Editing a minibinder against a Bradyrhizobium globin-like protein

The binder covers a mostly helical surface on a putative globin-like protein from an unclassified Bradyrhizobium. An exposed phenylalanine and several small or aliphatic side chains form a nonpolar patch there, bordered by charged residues. All structures and outcomes here are computed, and none comes from an assay.

Target sequence: MLTADEIGHVRSSFDMVFARATEMTTTFYNRLFELAPECRSMFPADMDVLKRDFIATLAVLVGSLDQMTGLLASTDILGRNHARYGVQPAHYPVVGEALLWTLAKSLGPHWTHEVEQAWRKVYDIIAQRMIAIPAGAPRP

Starting binder, 81 residues: SKGLPYEEKMKGLEADYKKLFPNFDPNDPKDVEAFKELLEKYFDFNALKKGPMVVQVPNLVVRMELDKNGEVVLKIAQFDN

This is the structural model for those sequences.
Amino acid sequence: MLTADEIGHVRSSFDMVFARATEMTTTFYNRLFELAPECRSMFPADMDVLKRDFIATLAVLVGSLDQMTGLLASTDILGRNHARYGVQPAHYPVVGEALLWTLAKSLGPHWTHEVEQAWRKVYDIIAQRMIAIPAGAPRP
Amino acid sequence: SKGLPYEEKMKGLEADYKKLFPNFDPNDPKDVEAFKELLEKYFDFNALKKGPMVVQVPNLVVRMELDKNGEVVLKIAQFDN
Repeated sequence: MLTADEIGHVRSSFDMVFARATEMTTTFYNRLFELAPECRSMFPADMDVLKRDFIATLAVLVGSLDQMTGLLASTDILGRNHARYGVQPAHYPVVGEALLWTLAKSLGPHWTHEVEQAWRKVYDIIAQRMIAIPAGAPRP
Repeated sequence: SKGLPYEEKMKGLEADYKKLFPNFDPNDPKDVEAFKELLEKYFDFNALKKGPMVVQVPNLVVRMELDKNGEVVLKIAQFDN
């Protein structure tokens, strides 16, 4: 599904933005709310905990790209965390747009065609998993 | 080997982190090595052979992984608060 080169592209580019996690996560949520203003009311006024949880979960996911079981488990955690805030499957295209835009902005010239293609494949896997979660999933 | 529930381990780690690193500097090799030693108290680094681990303490998100030589490497995201 993902090649070693694709995994390498995602991991190396993520390492660059991970060092600037405050900037990356702020840019991401600002972009998300720009694209989908109706989502703003779903999120707390103080975003600090959510930003840390988002980057921590994404870091686990990126670290698990060569292990399908771990990738799917990390994706399920990510989906449950966002479901607590009322995020629905219809939001995943906008979330993906905001994420890719944020990475492109943060990476600048390091956002090559190969890096972009690799991240698009990763996001497709994540989104397909999250969309496939049954509507009747157990409540917390 | 680590018999404590994950939540109890994380409480202990956070308490030790606050005590040992009131002004943690991810660019100071001595701080990074001391923090790695603290992490080893709570986590079995052999588990990293199965993939990286991520932990949170106040103002840090830390990814633990193995390099090509099998040595533990920390990648650290620092937040302002």

Three binder strands and nearby loops lie across the patch, which includes target Phe18, Ala21, Ile55, Ala56, Ala59 and Val60. Target Asp15, Arg52 and Asp53 sit along its border. Every edit is to the binder, and each mutant is made from and compared with the template, the best design so far.

Mutant 1. With p.Gln56Glu and p.Phe79Met, predicted binding is about the same. In the first strand, Gln56 hydrogen-bonds to target Asp53, whereas glutamate forms a salt bridge with target Arg52 but brings its negative charge close to Asp53. These effects may cancel. At loop position 79, methionine keeps the ring's contacts with target Ala21, Arg52 and Ile55 and trades Thr22 for Lys51, while binder Asp80 gains a backbone hydrogen bond to target Thr22.

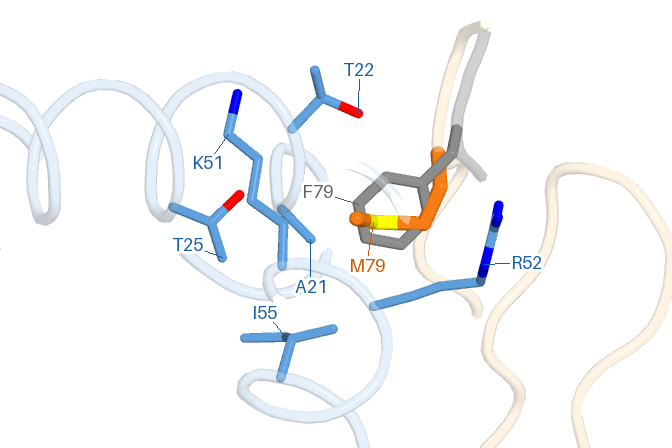
The p.Phe79Met edit near target Ala21, Thr22, Arg52 and Ile55, with the old side chain gray, the new one orange and target residues blue. Only one of the repeated predictions is pictured each time, with dashes for its possible hydrogen bonds; a bond that most other predictions lack is treated as absent in the text.

Mutant 2. Combining p.Gln56Arg with p.Ile76Trp leaves the modelled interaction essentially unchanged. Arginine turns the hydrogen bond to target Asp53 into a salt bridge and still rests on target Ala56. In the third strand, Ile76 only grazes target Phe18, and tryptophan merely brushes Phe18 and Ala19. Complementary charge and extra bulk together bring no evident gain.

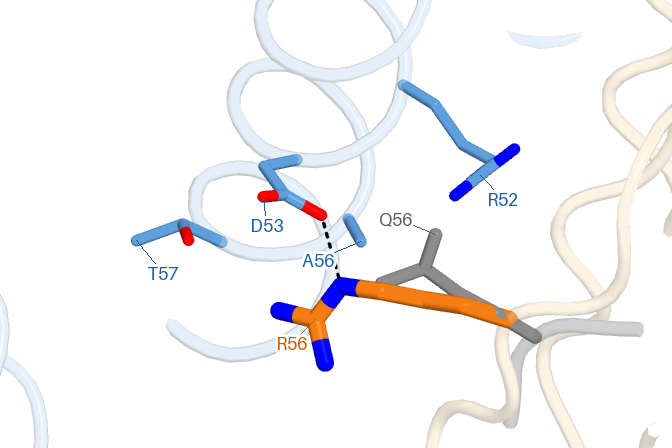
The p.Gln56Arg edit beside target Arg52, Asp53 and Ala56.

Mutant 3. On its own, p.Phe79Met is predicted to bind about as well as the template. Methionine retains the ring's contacts with target Ala21, Thr22, Arg52 and Ile55 and also reaches Lys51. In this background, a flexible nonpolar chain appears able to stand in for the aromatic ring.

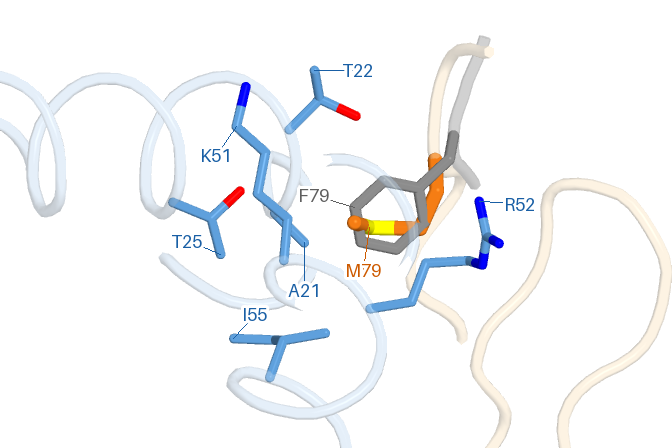
The p.Phe79Met edit among target Ala21, Thr22, Lys51, Arg52 and Ile55.

Mutant 4. The edit p.Ile76Met makes no appreciable difference to predicted binding. Methionine skims target Phe18 and Ala19, much as tryptophan does, so this position seems to bury little surface. The starting design remains the template.

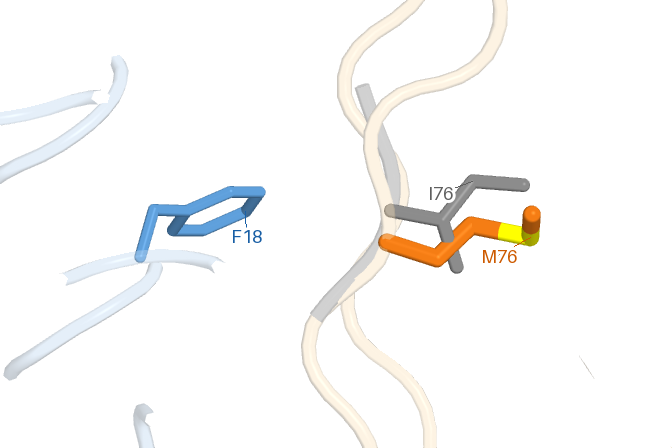
The p.Ile76Met edit near target Phe18.

Mutant 5. The pair p.Pro58Ser and p.Ile76Tyr is predicted to bind far more tightly. Pro58, in the loop between the first two strands, has no lasting contact with the target, and serine only grazes target Arg52. Tyrosine lightly touches target Phe18 and Ala19, and binder Arg63 now leans against target Phe14. These small changes hardly explain so large a gain. Removing proline's backbone constraint may let the strands settle better, but this mutant cannot separate the two edits. Both enter the template.

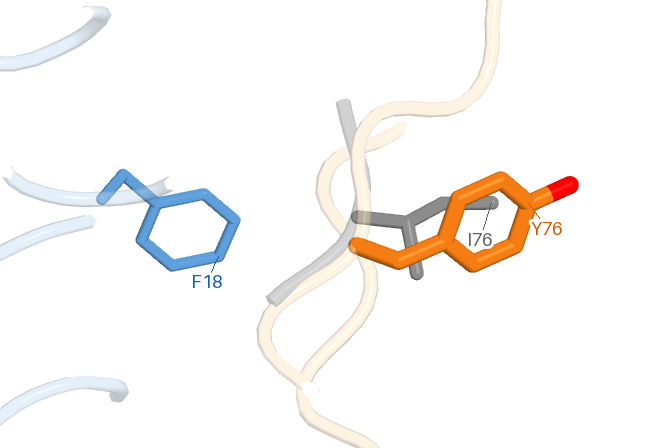
The p.Ile76Tyr edit near target Phe18.

Mutant 6. Together, p.Val54Pro and p.Asn81Arg are predicted to impair binding severely. In the template, Val54 of the first strand covers target Ala56, Ala59 and Val60, and terminal Asn81 hydrogen-bonds to target Asp48. The mutant cannot be placed reliably on the target, so its contacts are unknown. Proline lacks a backbone amide hydrogen and may disrupt the strand, though the arginine could also contribute.

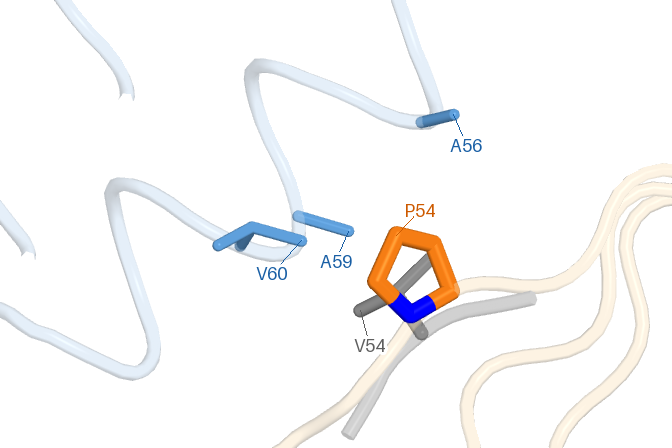
The p.Val54Pro edit opposite target Ala56, Ala59 and Val60.

Mutant 7. With p.Val54Leu and p.Gln56Leu, the design is expected to be a much weaker binder, and no dependable pose emerges. Leucine is longer than valine and less suited to a strand, so it may sit poorly against target Ala56 and Ala59. At binder position 56, it cannot supply glutamine's hydrogen bond to target Asp53. Either change could be responsible.

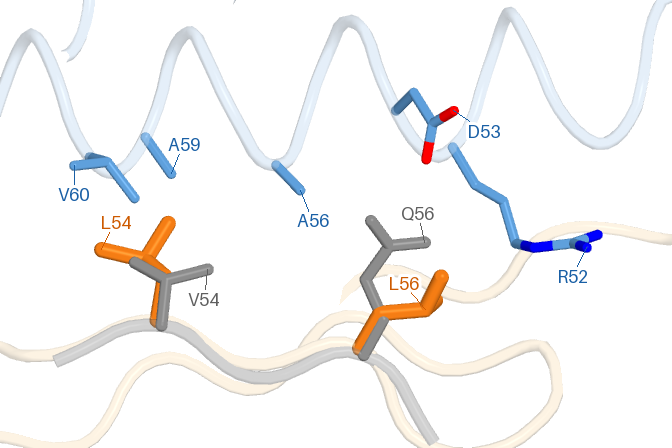
The p.Val54Leu and p.Gln56Leu edits laid onto the earlier design's pose, near target Asp53, Ala56, Ala59 and Val60.

Mutant 8. Applied to the current template, p.Phe79Met is predicted to bind far more weakly. Phe79 here lies against target Ala21, Thr22, Lys51, Arg52 and Ile55, while the methionine version has no trustworthy placement. The same edit is neutral in the starting design, so its effect depends on background. Perhaps the improved arrangement relies on a rigid ring in a way the original does not.

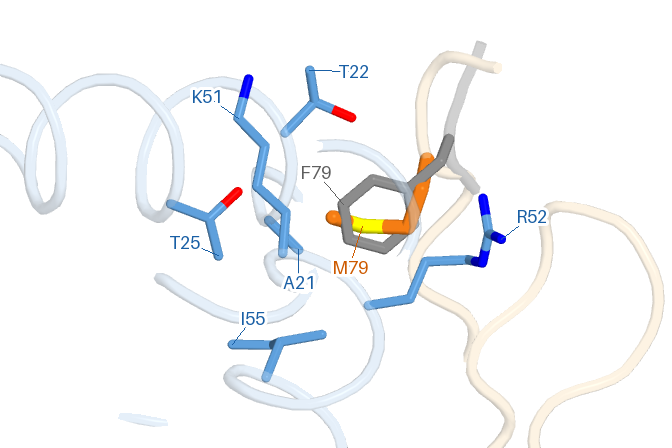
The p.Phe79Met edit facing target Ala21, Thr22, Lys51, Arg52 and Ile55.

Mutant 9. The modelled interaction gets much weaker with p.Val61Leu and p.Ala77Ile. Val61, in the second strand, nestles among target Phe18, Arg52, Ile55 and Ala56, and Ala77, in the third, sits against Phe18. The mutant's position on the target is uncertain. Both edits add volume where the surfaces already meet, making crowding a plausible cause.

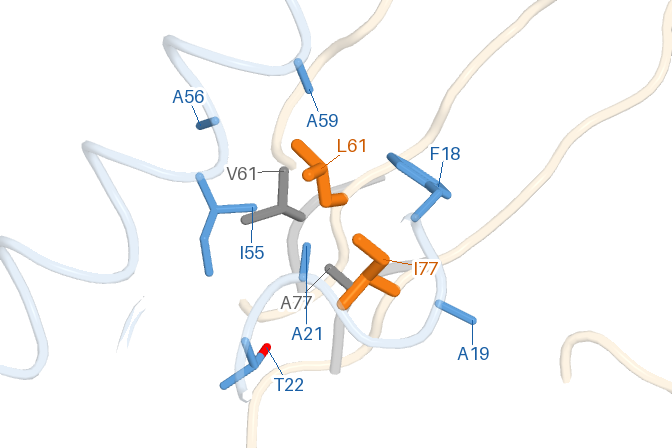
The p.Val61Leu and p.Ala77Ile edits around target Phe18, Ile55 and Ala56.

Mutant 10. Introducing p.Lys75Tyr and p.Ala77Phe gives a design predicted to bind far worse, without a credible pose. Lys75, in the third strand, lies along target Phe18 and forms a salt bridge with target Asp15. Tyrosine removes that positive charge, and phenylalanine puts a ring where only a methyl group meets Phe18. Lost charge pairing, crowding or both may explain the result.

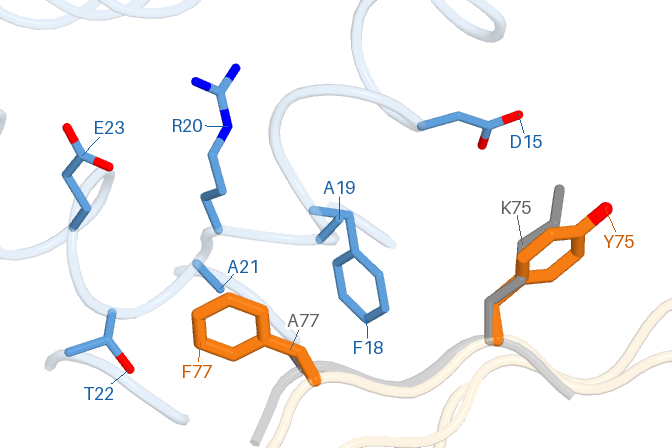
The p.Lys75Tyr and p.Ala77Phe edits laid onto the earlier design's pose, near target Asp15, Phe18 and Ala19.

Mutant 11. The single edit p.Asn46Glu is predicted to improve binding. Neither residue, in the binder's third helix, makes a persistent contact with the target, so contacts do not explain the gain. Glutamate generally favors helices more than asparagine does and might steady the fold. Glu46 joins the template.

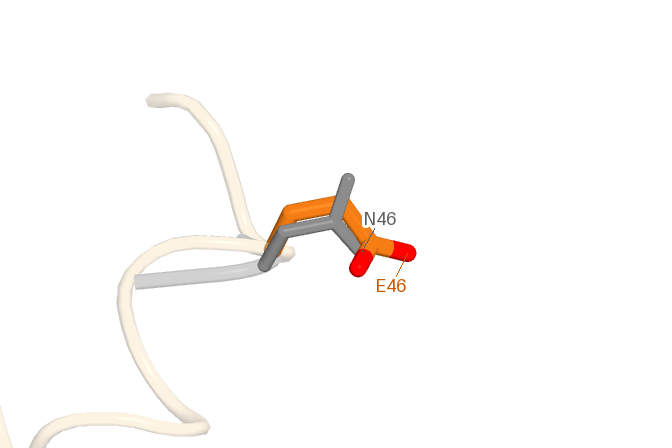
The p.Asn46Glu edit, with no target residue close enough to be drawn.

Mutant 12. With Glu46 in place, p.Phe79Met is again expected to be a far weaker binder. The ring's contacts, from target Ala21 across to Ile55, give way to an unresolved binding mode. This repeat strengthens the case for phenylalanine in the improved templates.

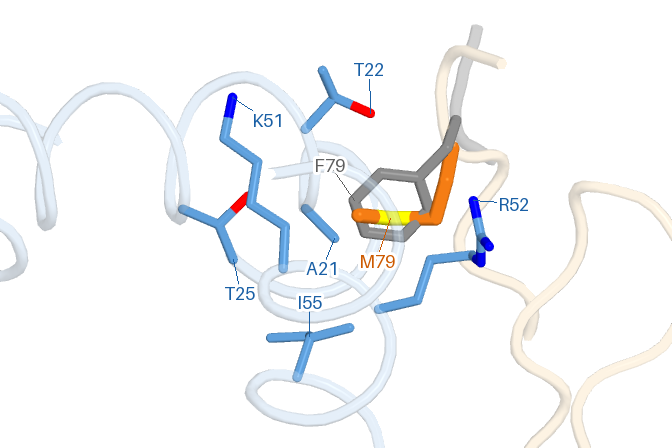
The p.Phe79Met edit next to target Ala21, Thr22, Arg52 and Ile55.

Mutant 13. The edits p.Gln56Glu and p.Gln78Arg are predicted to impair binding greatly. At position 78 in the third strand, the backbone hydrogen bond to target Thr22 survives the change of side chain. Glu56 still lies against target Arg52 and Ala56, but replaces the hydrogen bond to Asp53 with a close approach of like charges. The compensating salt bridge seen in mutant 1 is absent, so repulsion is a likely contributor, although the arginine's effect is not isolated.

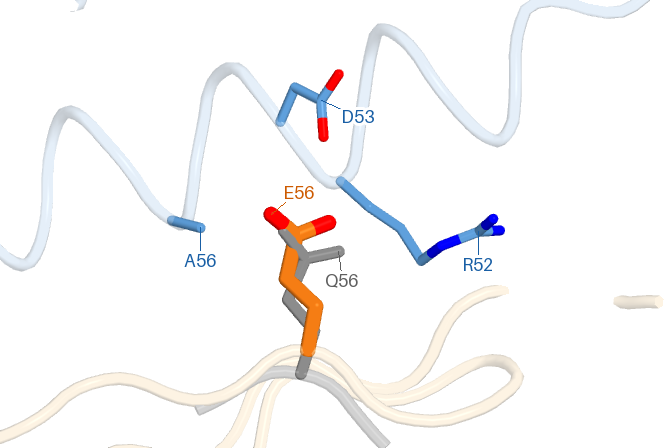
The p.Gln56Glu edit beside target Arg52, Asp53 and Ala56.

Mutant 14. A design carrying p.Val54Thr and p.Phe79Leu is predicted to bind much more weakly and finds no convincing placement. Threonine keeps valine's shape but would present a hydroxyl to the nonpolar target Ala56, Ala59 and Val60. Leucine may cover less of the surface around target Ala21 and Ile55 than the ring does. Their separate effects are unknown.

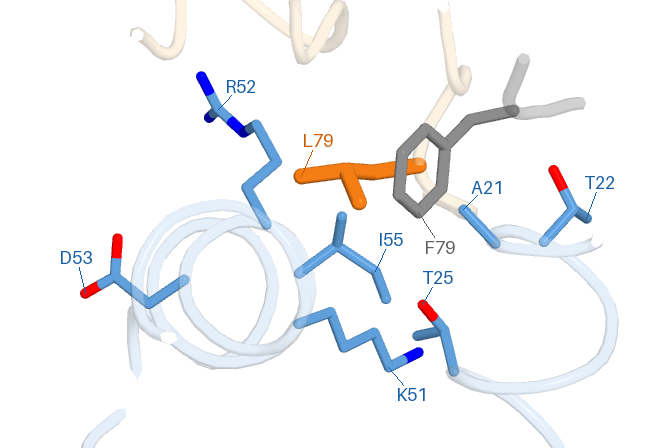
The p.Phe79Leu edit near target Ala21, Thr22, Arg52 and Ile55.

Mutant 15. With p.Arg63Lys and p.Tyr76His, the modelled interaction gets far weaker. Arg63, in the second strand, forms a salt bridge with target Asp15 and lies against target Phe14, Phe18 and Ala59. Lysine keeps the bridge but loses that packing, while histidine still grazes Phe18 and no longer reaches Ala19. Arginine's broad, flat end may therefore matter beyond its charge, though histidine could share the blame.

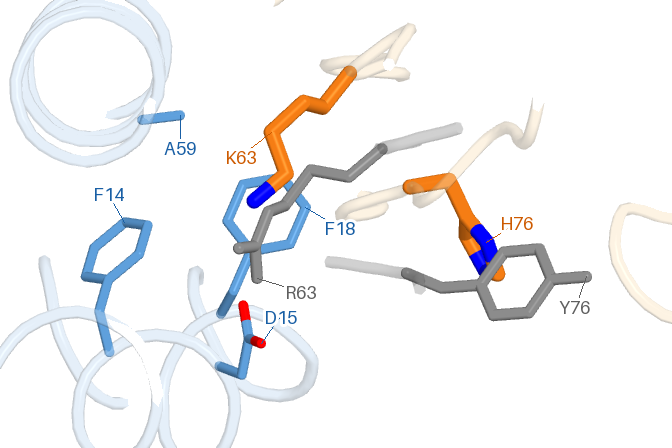
The p.Arg63Lys and p.Tyr76His edits near target Phe14, Asp15, Phe18 and Ala59.

Mutant 16. The combination of p.Arg63Thr and p.Lys75Thr is predicted to bind much worse, and its pose is unreliable. Both original residues reach along target Phe18 to pair with target Asp15. Short, neutral threonines can form neither salt bridge and would probably leave the ring less covered.

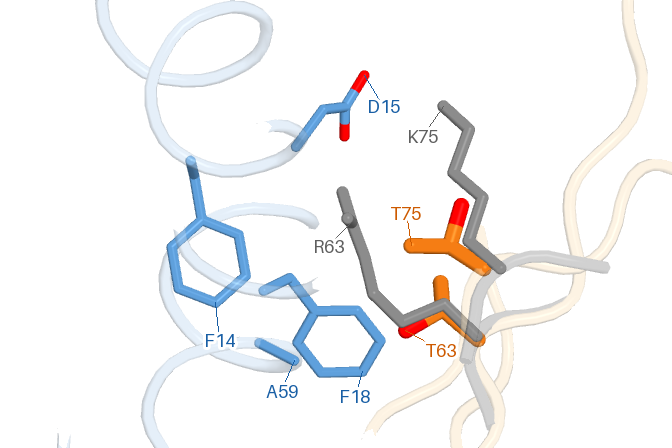
The p.Arg63Thr and p.Lys75Thr edits laid onto the earlier design's pose, near target Phe14, Asp15, Phe18 and Ala59.

Mutant 17. With p.Met53Gln and p.Tyr76Ile, the design is expected to be a stronger binder. Position 53, in the first strand, has no sustained target contact before or after, and the restored Ile76 only skims target Phe18. Contacts do not account for the gain. Tyr76 is evidently dispensable here, which hints that Ser58 matters in mutant 5. Both edits are kept.

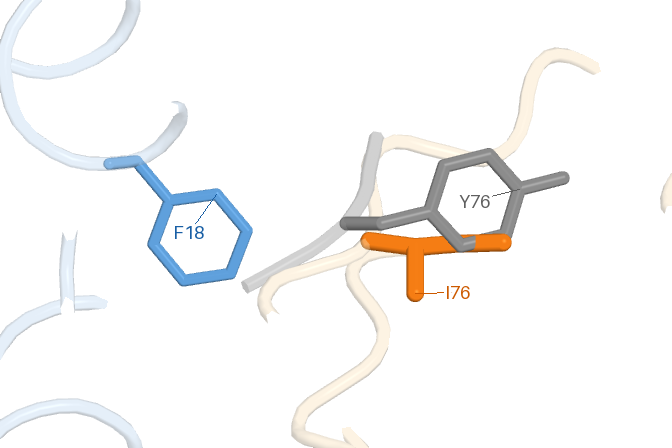
The p.Tyr76Ile edit near target Phe18.

Mutant 17 is the best design overall. It differs from the start by p.Asn46Glu, p.Met53Gln and p.Pro58Ser, and is predicted to bind far more tightly, with a confidently modelled interface.

Final binder: SKGLPYEEKMKGLEADYKKLFPNFDPNDPKDVEAFKELLEKYFDFEALKKGPQVVQVSNLVVRMELDKNGEVVLKIAQFDN

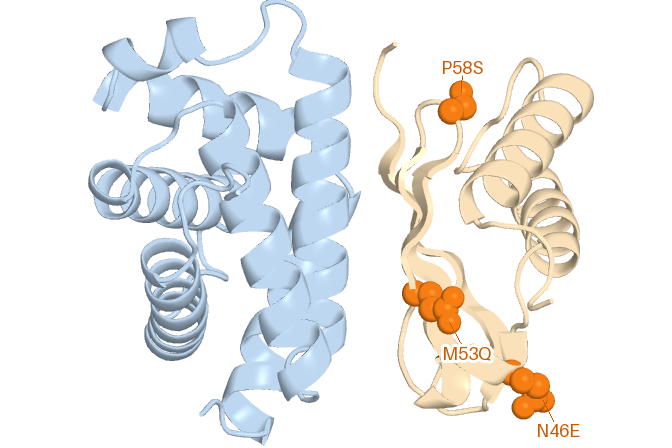
The whole final complex, with the target pale blue, the binder pale orange and side chains that differ from the start as orange spheres.

On this target, the predictions favor compact nonpolar side chains at the center: binder Val54 over target Ala56, Ala59 and Val60, binder Val61 between target Phe18 and Ile55, and binder Ala77 against Phe18. They favor an aromatic ring at binder position 79, spanning target Ala21 to Ile55. At the border, they favor long, positive Arg63 and Lys75 paired with target Asp15, and neutral Gln56 hydrogen-bonded to target Asp53. Binder Pro52 against target Gly63, and backbone hydrogen bonds from binder Lys50 and Gln78 to target Gln67 and Thr22 respectively, complete the interface. Binder Glu65 remains close to the like-charged target Asp15 and is untested.

The predictions argue against extra bulk at binder positions 54, 61 and 77, proline or a polar group at 54, an unpaired negative charge near target Asp53, and replacing Arg63, Lys75 or Phe79. Apart from the case for Phe79, these cautions rest on paired edits. The retained changes all lie at positions with little or no target contact, so the predictions favor preserving the contacting side chains while tuning the scaffold around them.